# Design review: a minibinder against a PadR family transcriptional regulator

The target was a PadR family transcriptional regulator from Eubacteriales, possibly a single domain of it, with this sequence: MANRSNFYKLEMLILSILKKEDCYGYQITKSIKERSKGVISVGDGTMYNILYKMMDEGFVSSYDKIVGRKVRVYYHLEESGRKYLDEL

The starting design was a minibinder of 92 residues: SDEEAARRNKATLREFLDIIKELIKQLRKLLKDPKLPKDKRKEAREILAELIKSHEKVKEVIAEEEDHIILGAVVDHLRAIIQDVREFLAAN

A model of the two together, with the target as the first chain:
Amino acid sequence: MANRSNFYKLEMLILSILKKEDCYGYQITKSIKERSKGVISVGDGTMYNILYKMMDEGFVSSYDKIVGRKVRVYYHLEESGRKYLDEL
Amino acid sequence: SDEEAARRNKATLREFLDIIKELIKQLRKLLKDPKLPKDKRKEAREILAELIKSHEKVKEVIAEEEDHIILGAVVDHLRAIIQDVREFLAAN
């Protein structure tokens, strides 16, 4: 239960990253680590759980994109997610 | 404003850096106690190493980050660390 406030802050972090550009999952975790200088680190499972919750809420959407020889799932900040982030 | 929130968060981080320096001193003093149990000594050393590392990394965050959301997340993270270390020191 100590992680409930962590989810809230991680939601805001992920939305803030997606506000700048659509990203696939690795780019999101890498950005959080890099911008916090390693003070904050998010495991993949935790990040995807938060992303899936925000997709269910309509804040984020996903799509497939071919990058080189790989198919990657990209995440996009929807207008409702942008409004949510701006209210915080 | 977002700029004001970022400035407030940076000021809080600077205050936390001073607190972390004091906690480092207290941990070093605790580690000099020959009666400290072996398991608590190991935990104290791990906490000390993490505080030293966080102190340096947070200075870099203050210098380079301007987004109040990222700064606020770092504030909340450090607040939790500081509380945990204070509880450890109070127990030992």
């Amino acid at each position: 239960m100590a992680n409930r406030s962590n989810f809230y802050k991680l939601e805001m972090l992920i939305l803030s990253i997606l506000k700048k550009e659509d990203c696939y999952g690795y780019q999101i975790t890498k950005s959080i680590k890099e911008r916090s200088k390693g003070v904050i680190s998010v495991g993949d499972g935790t990040m995807y759980n938060i992303l899936y919750k925000m997709m269910d809420e309509g804040f984020v959407s996903s799509y497939d994109k071919i990058v080189g020889r790989k198919v990657r799932v990209y995440y996009h900040l929807e207008e409702s997610g942008r409004k949510y982030l701006d209210e915080l | 404003s977002d700029e004001e929130a970022a400035r407030r968060n940076k000021a809080t981080l600077r205050e936390f850096l001073d607190i972390i320096k004091e906690l480092i001193k207290q941990l070093r003093k605790l580690l000099k106690d020959p009666k400290l149990p072996k398991d608590k000594r190991k935990e104290a050393r791990e906490i000390l190493a993490e505080l030293i590392k966080s102190h340096e990394k947070v200075k870099e965050v203050i210098a380079e980050e301007e987004d109040h959301i990222i700064l606020g997340a770092v504030v909340d993270h450090l607040r939790a660390i500081i509380q945990d270390v204070r509880e450890f020191l109070a127990a030992n």

The structures and binding outcomes described here were all computed, and none was measured in an experiment.

The site combined a hydrophobic patch, including target M12, L13 and V39, with the positively charged target residues K9, R35 and K37. In the starting model, helix 2 of the binder lay against the target loop carrying K37 and V39. The binder loop that followed presented two acidic side chains to target R35, and binder helix 3 ran across the hydrophobic patch. Each variant was made from the running best and compared with it, and a substitution was carried forward only where stated.

## Helix 2 away from the site, and the face of helix 3

The first variant changed R to K at position 45, on helix 2, where the arginine had no consistent contact with the target. Computed binding stayed about the same. The lysine also made no lasting contact, and the positive charge was preserved, which probably explains the indifference. Elsewhere, binder H77 picked up target I40 and binder K57 let go of target V39.

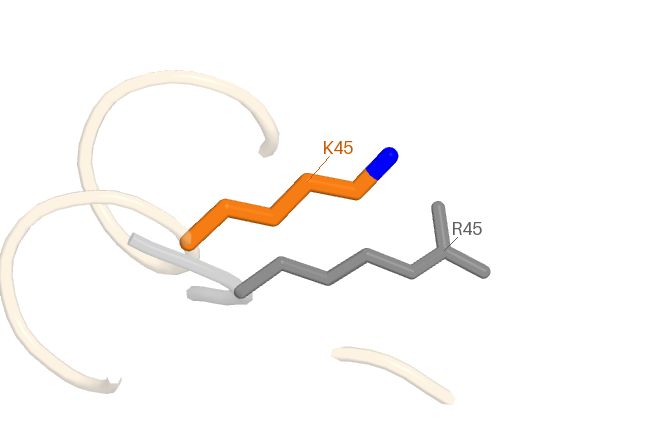
R to K at position 45, with the old side chain gray and the new one orange; target residues, blue in close-ups, are too distant to appear here. These views use one predicted model apiece and draw its polar contacts as dashes; the text goes by what most predictions agree on, which may be fewer bonds.

On helix 3, binder I70 rested against target L13 and R35. The substitution of I to W at position 70 was predicted to improve binding, and this variant became the running best. The binder shifted on the target, and the tryptophan kept both earlier partners, reached target I17 and I32, and formed a hydrogen bond with target S16. Binder H77 again gained target I40, while binder K57 lost target V39. The indole probably suited this spot because it offers a broad nonpolar face together with an NH that can donate a hydrogen bond.

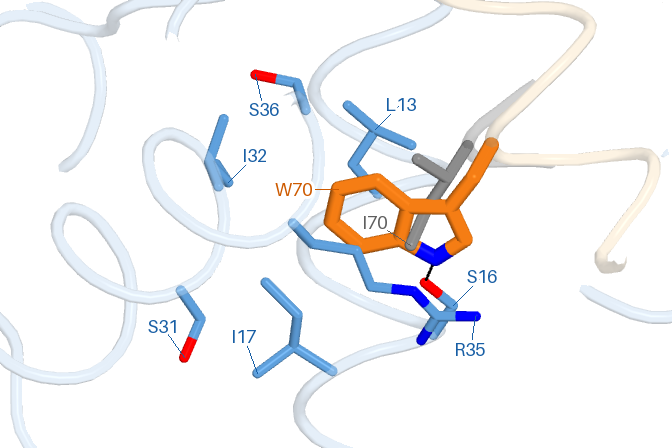
I to W at position 70, with target L13, S16, I17, S31, I32, R35 and S36.

Farther along the helix, D to S at position 76 replaced an aspartate that lay against target K9 and formed a salt bridge with it. There was no appreciable change in predicted binding. The serine only grazed target N6 and K9. The salt bridge therefore seemed to contribute little, as is common for ion pairs that compete with water.

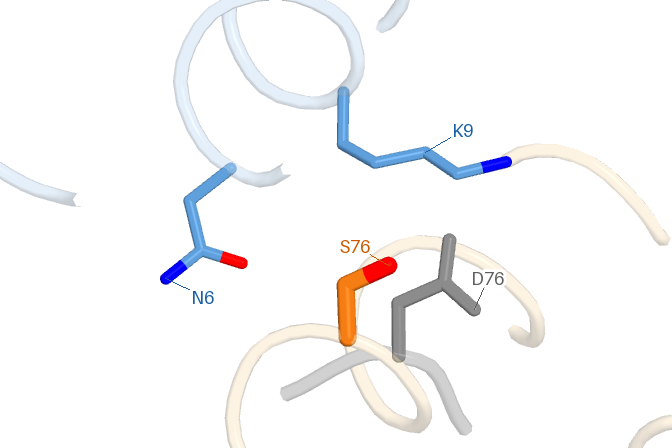
D to S at position 76, beside target N6 and K9.

Binder A80 was in faint contact with target N3. Changing A to L at position 80 left computed binding essentially level. The leucine did no more than brush target N6, so its added nonpolar surface apparently found little to cover among these polar residues.

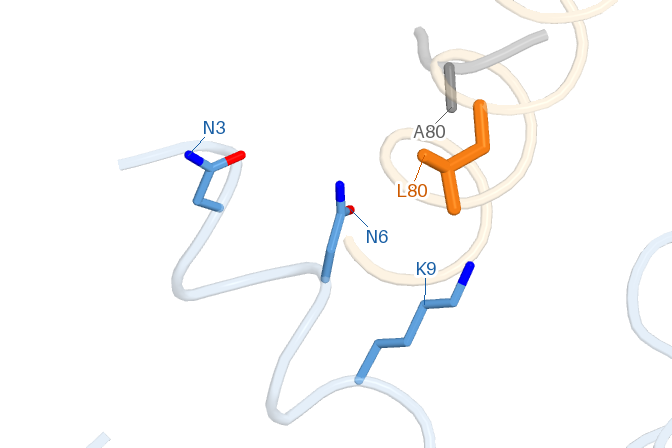
A to L at position 80, near target N3, N6 and K9.

## Helix 2 opposite target K37

In the running best, binder E60 only skimmed target K37. The variant with E to Y at position 60 brought neither a predicted gain nor a loss. Tyrosine touched the same lysine just as lightly, and binder K57 regained its contact with target V39. The negative charge here appeared dispensable, despite the positive charge nearby.

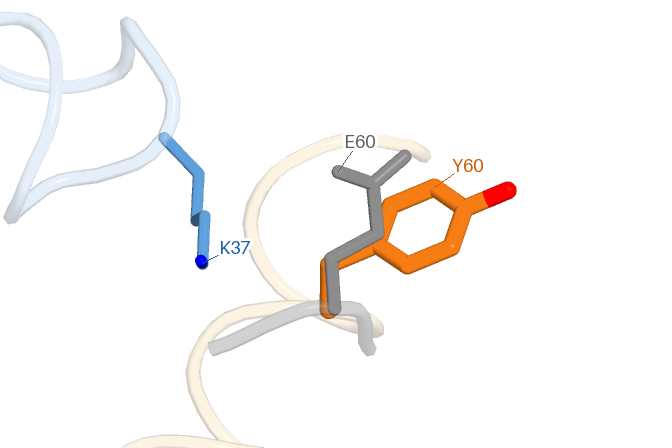
E to Y at position 60, opposite target K37.

The substitution of E to D at position 60 kept the charge and shortened the side chain that had been skimming target K37. Predicted binding was again about the same. The aspartate settled against that lysine, binder K57 met target V39, and binder D84 formed a salt bridge with target R4. These added contacts gave no evident benefit, and the two variants together suggested a tolerant position.

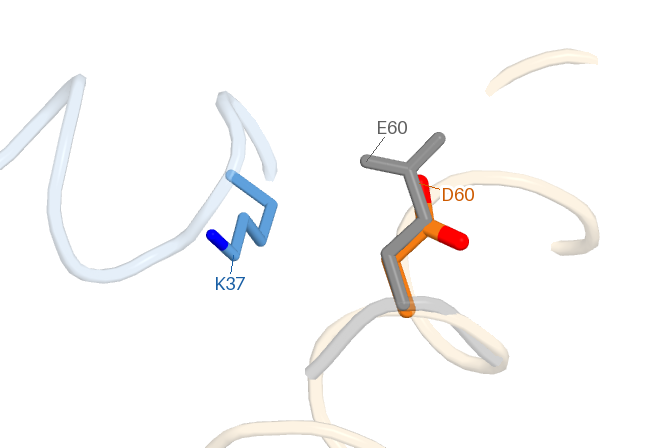
E to D at position 60, opposite target K37.

## Helix 3 over target L13

The methyl group of binder A73 sat against target L13. Changing A to V at position 73, which added two carbons, produced a large predicted loss. The binder could no longer be placed on the target with confidence, so no new contacts could be trusted. A plausible reading is that the helix approached the target too closely here to admit a branched side chain.

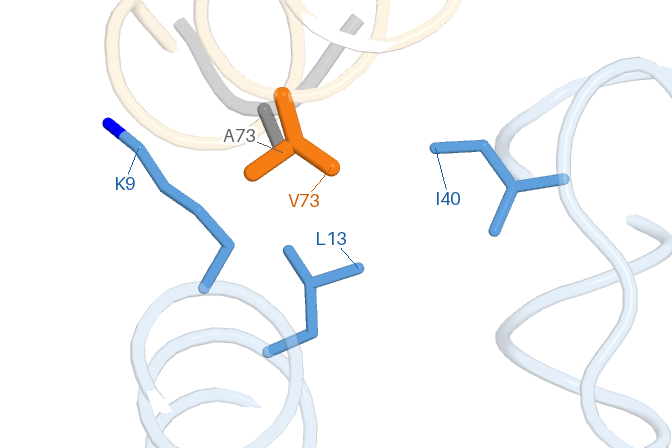
A to V at position 73, with target K9, L13 and I40.

With A to W at position 73, an indole took the place of that small contact with target L13. Computed binding went down sharply. This variant also lacked a reliable bound arrangement. Tryptophan had been accommodated one helical turn earlier, at position 70, but here it probably had no room.

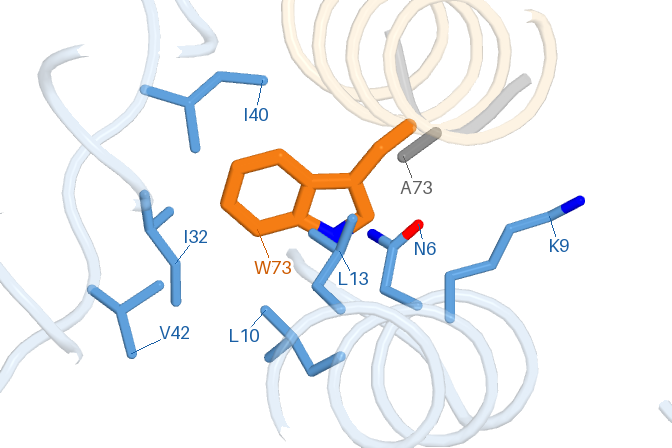
A to W at position 73, among target N6, K9, L10, L13, I32, I40 and V42.

A to L at position 73 offered target L13 a flexible aliphatic partner in place of the methyl group. It was predicted to impair binding severely, and the position of the binder was once more uncertain. Leucine forms helices readily, so poor helix formation was an unlikely common cause. Excess size was the simplest explanation for valine, tryptophan and leucine alike.

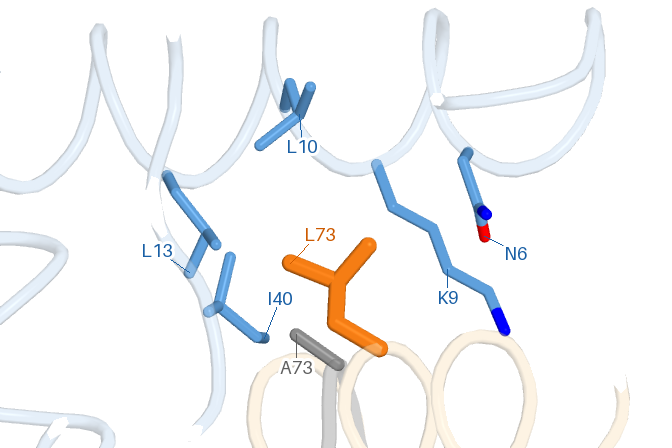
A to L at position 73, among target N6, K9, L10, L13 and I40.

## Charged positions around the patch

On helix 2, binder K57 lay against target K37, bringing two positive residues together. K to M at position 57 removed the binder's charge while keeping a long side chain, and the result was a predicted loss. Methionine still rested on target K37, and binder D84 gained a salt bridge with target R4. The contacts did not explain the decline.

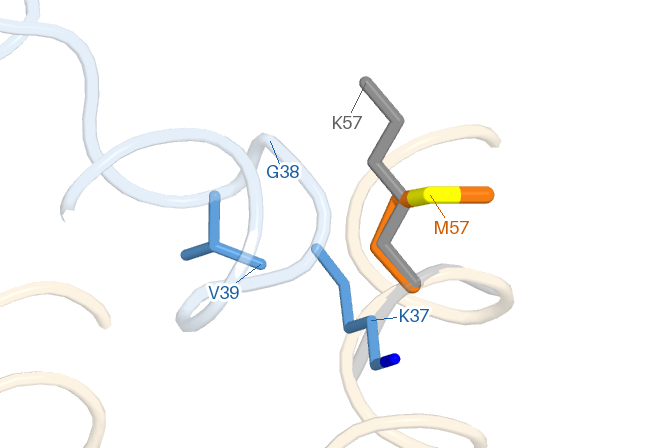
K to M at position 57, beside target K37, G38 and V39.

Toward the far end of helix 3, D to Y at position 84 replaced an aspartate that scarcely reached target M1. Computed binding held about steady. The tyrosine made fuller contact with that methionine, but chain ends are often mobile, and leaning on one may have offered little stabilization.

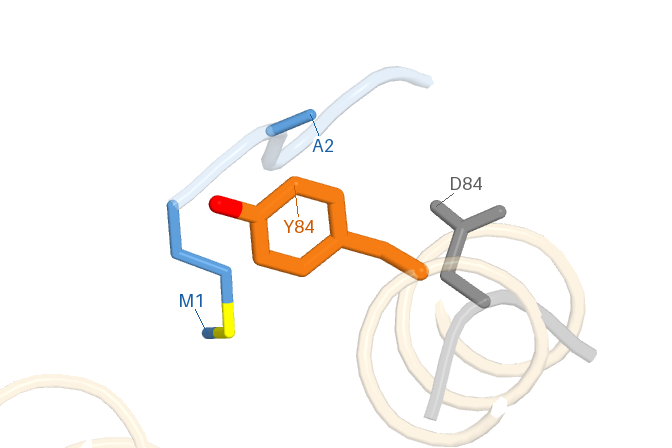
D to Y at position 84, near target M1 and A2.

In the loop between helices 2 and 3, binder E65 formed a salt bridge with target R35. The charge reversal of E to R at position 65 sent computed binding steeply down. No dependable placement of the binder emerged. The likely cause was the exchange of an attractive ion pair for repulsion between arginines, although this variant could not separate the lost attraction from the added repulsion.

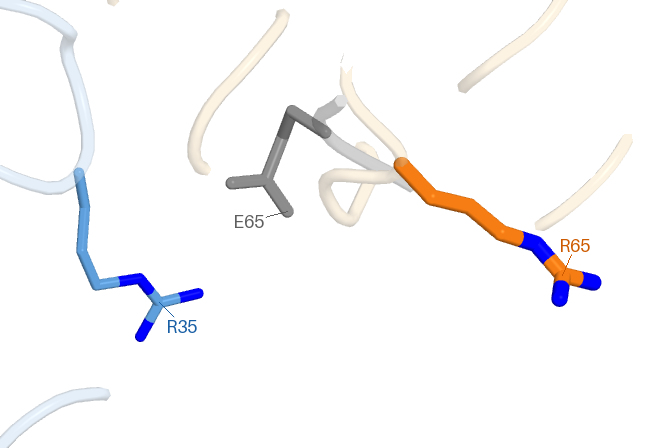
E to R at position 65, with target R35.

## Helices 2 and 3 at the target's K37 to I40 loop

Binder H77 touched target N3, V39 and I40 and made a hydrogen bond to the backbone of that valine. H to N at position 77 made little difference to predicted binding. The asparagine kept target I40 and formed a hydrogen bond with target N3. Elsewhere, binder V74 met target I40, binder A80 met target R4, and binder D84 formed a salt bridge with the same arginine. Either these contacts compensated, or the backbone hydrogen bond had been worth little.

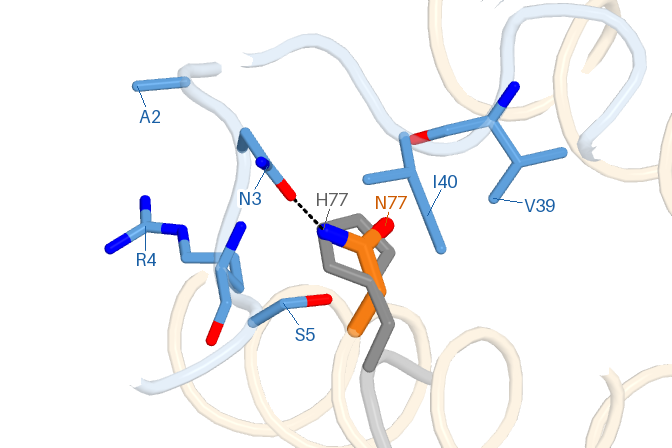
H to N at position 77, with target A2, N3, R4, S5, V39 and I40.

Binder V74 made only glancing contact with target V39 and I40. A large predicted loss followed the substitution of V to F at position 74. The phenylalanine pressed against target S36, V39 and I40, and binder K57 gained target V39, but binder E64 no longer nestled against target K37. The ring may have wedged into too small a space and disturbed the neighboring fit, even as it made more contact of its own.

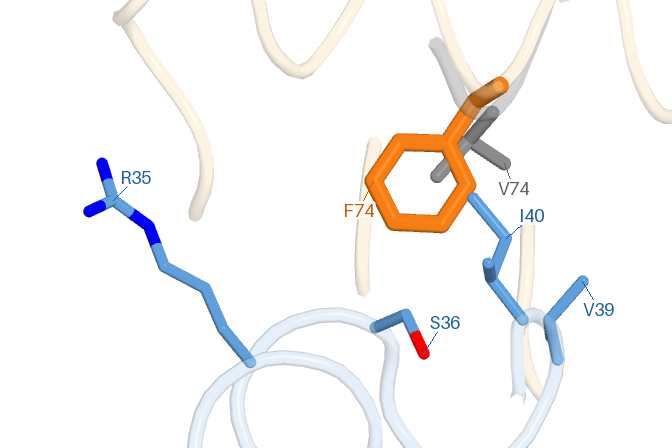
V to F at position 74, with target R35, S36, V39 and I40.

On helix 2, K to A at position 57 cut the lysine lying against target K37 back to a methyl group. Computed binding went up markedly, and this variant, carrying A57 and W70, became the running best. Alanine still touched target K37, so the contacts alone did not account for the gain. Because methionine had been a predicted loss, removing the charge was not a sufficient explanation either. A short, helix-favoring residue probably let helix 2 sit against the target loop without crowding or repulsion.

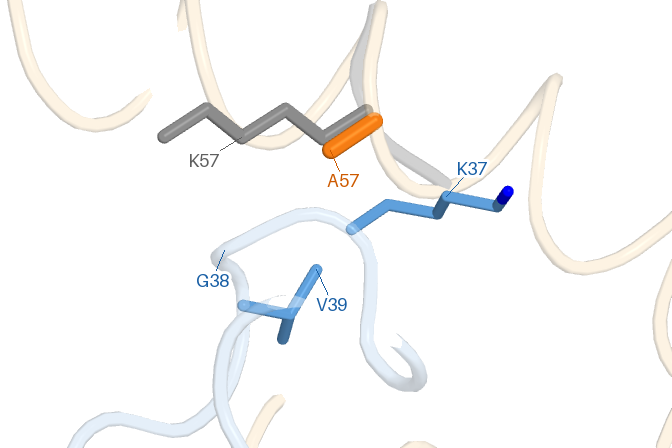
K to A at position 57, beside target K37, G38 and V39.

In this running best, binder H77 lay against target V39 and I40 and retained its hydrogen bond to the valine's backbone. H to R at position 77 gave a predicted gain and was carried forward with A57 and W70. The arginine contacted both hydrophobic residues without that hydrogen bond. Along with the neutral asparagine variant, this suggested that the bond was not essential. The long aliphatic stem of arginine may have fitted the target loop better, though the contacts did not establish why it was preferred.

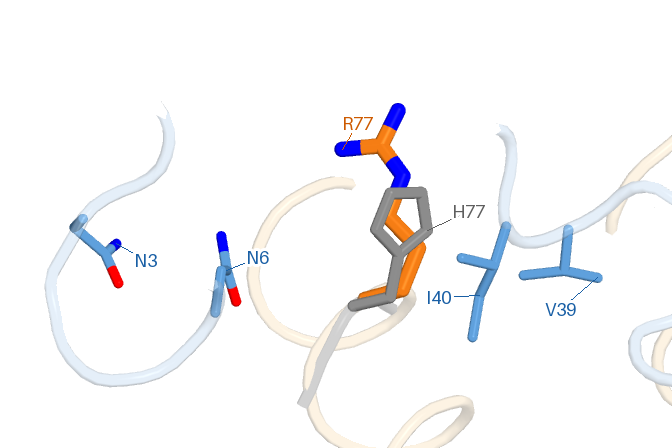
H to R at position 77, with target N3, N6, V39 and I40.

## The binder loop and the start of helix 3

By this stage, binder D67 was only in marginal contact with target R35. Changing D to L at position 67 was predicted to impair binding greatly. The leucine was just as marginal, but its surroundings changed: binder E66 replaced E65 in the salt bridge with target R35, binder V74 met target S36, and binder L78 met target V39. Aspartate often stabilizes a turn or caps the start of a helix, so D67 may have shaped the loop in a way that leucine could not.

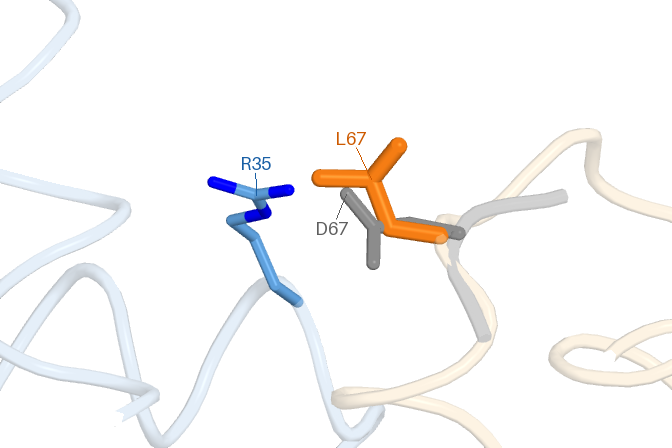
D to L at position 67, near target R35.

Binder W70 lay against target L13, I17, I32 and R35 and was hydrogen bonded to target S16. W to I at position 70 restored the starting residue, now alongside A57 and R77, and computed binding went down. Isoleucine reached only target L13 and R35. Binder D67 took up a hydrogen bond with target S16, and binder I69 gained target S16 and L85, but these apparently did not make up for the indole. Tryptophan was thus favored in both backgrounds.

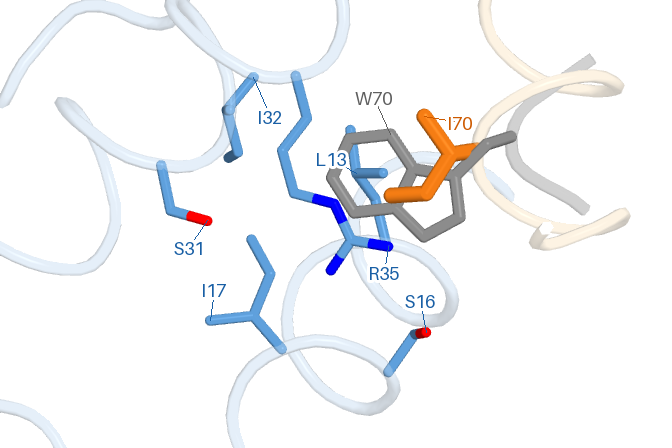
W to I at position 70, with target L13, S16, I17, S31, I32 and R35.

D to T at position 67 put a small, uncharged polar residue in place of the aspartate that brushed target R35. The outcome was a predicted loss, less severe than with leucine. Threonine had no persistent target contact. The salt bridge with target R35 again passed from binder E65 to E66, and binder V74 and L78 again met target S36 and V39, respectively. The repeated rearrangement supported a structural role for the aspartate, which the threonine hydroxyl may have partly filled. The loss of negative charge near target R35 could also have mattered.

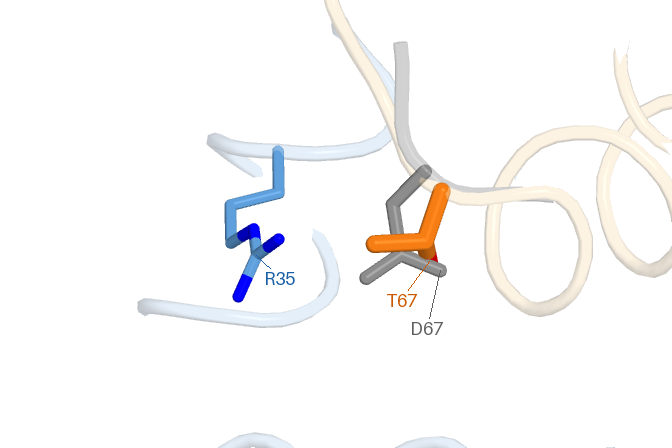
D to T at position 67, near target R35.

## The interface as a whole

The best design overall had this sequence: SDEEAARRNKATLREFLDIIKELIKQLRKLLKDPKLPKDKRKEAREILAELIKSHEAVKEVIAEEEDHIWLGAVVDRLRAIIQDVREFLAAN

It combined I to W at position 70, K to A at position 57 and H to R at position 77. Together they gave a large predicted gain over the starting design, and the interface was modelled with confidence.

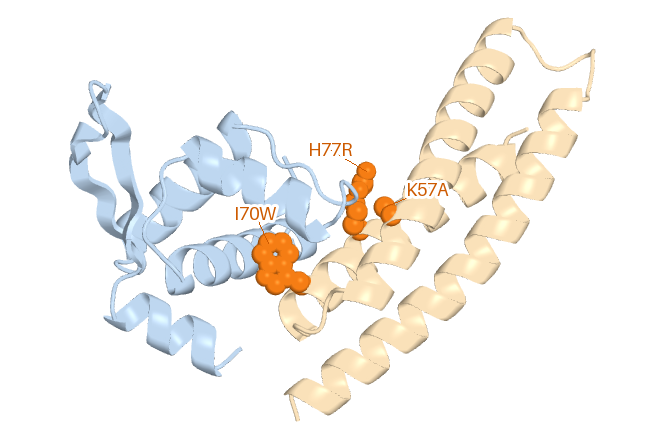
The final complex, with the target pale blue, the binder pale orange and the side chains that differ from the start as orange spheres.

On helix 3, the predictions favored side chains matched to the space available. Position 70 was better served by tryptophan, which spanned target L13, I17, I32 and R35 and formed a hydrogen bond with target S16. Position 73 needed to stay as small as alanine over target L13, and position 77 did best with arginine lying along target V39 and I40. Binder I69 covered target M12 but was never varied.

On helix 2, the predictions favored alanine at position 57, facing target K37, over either longer side chain. Binder V61 and the salt bridge from binder E64 also engaged that lysine, though neither was tested by substitution. In the binder loop, the favored arrangement paired E65 with target R35 and kept D67, despite its slight direct contact.

The predictions argued against added bulk at position 73, a phenyl ring at 74, a positive charge at 65, and leucine or threonine at 67. They were largely indifferent to the substitutions tried at positions 45, 60, 76, 80 and 84. Overall, they favored a binder with a large aromatic anchor on the hydrophobic patch, small residues where space appeared tight, and an acidic loop beside target R35.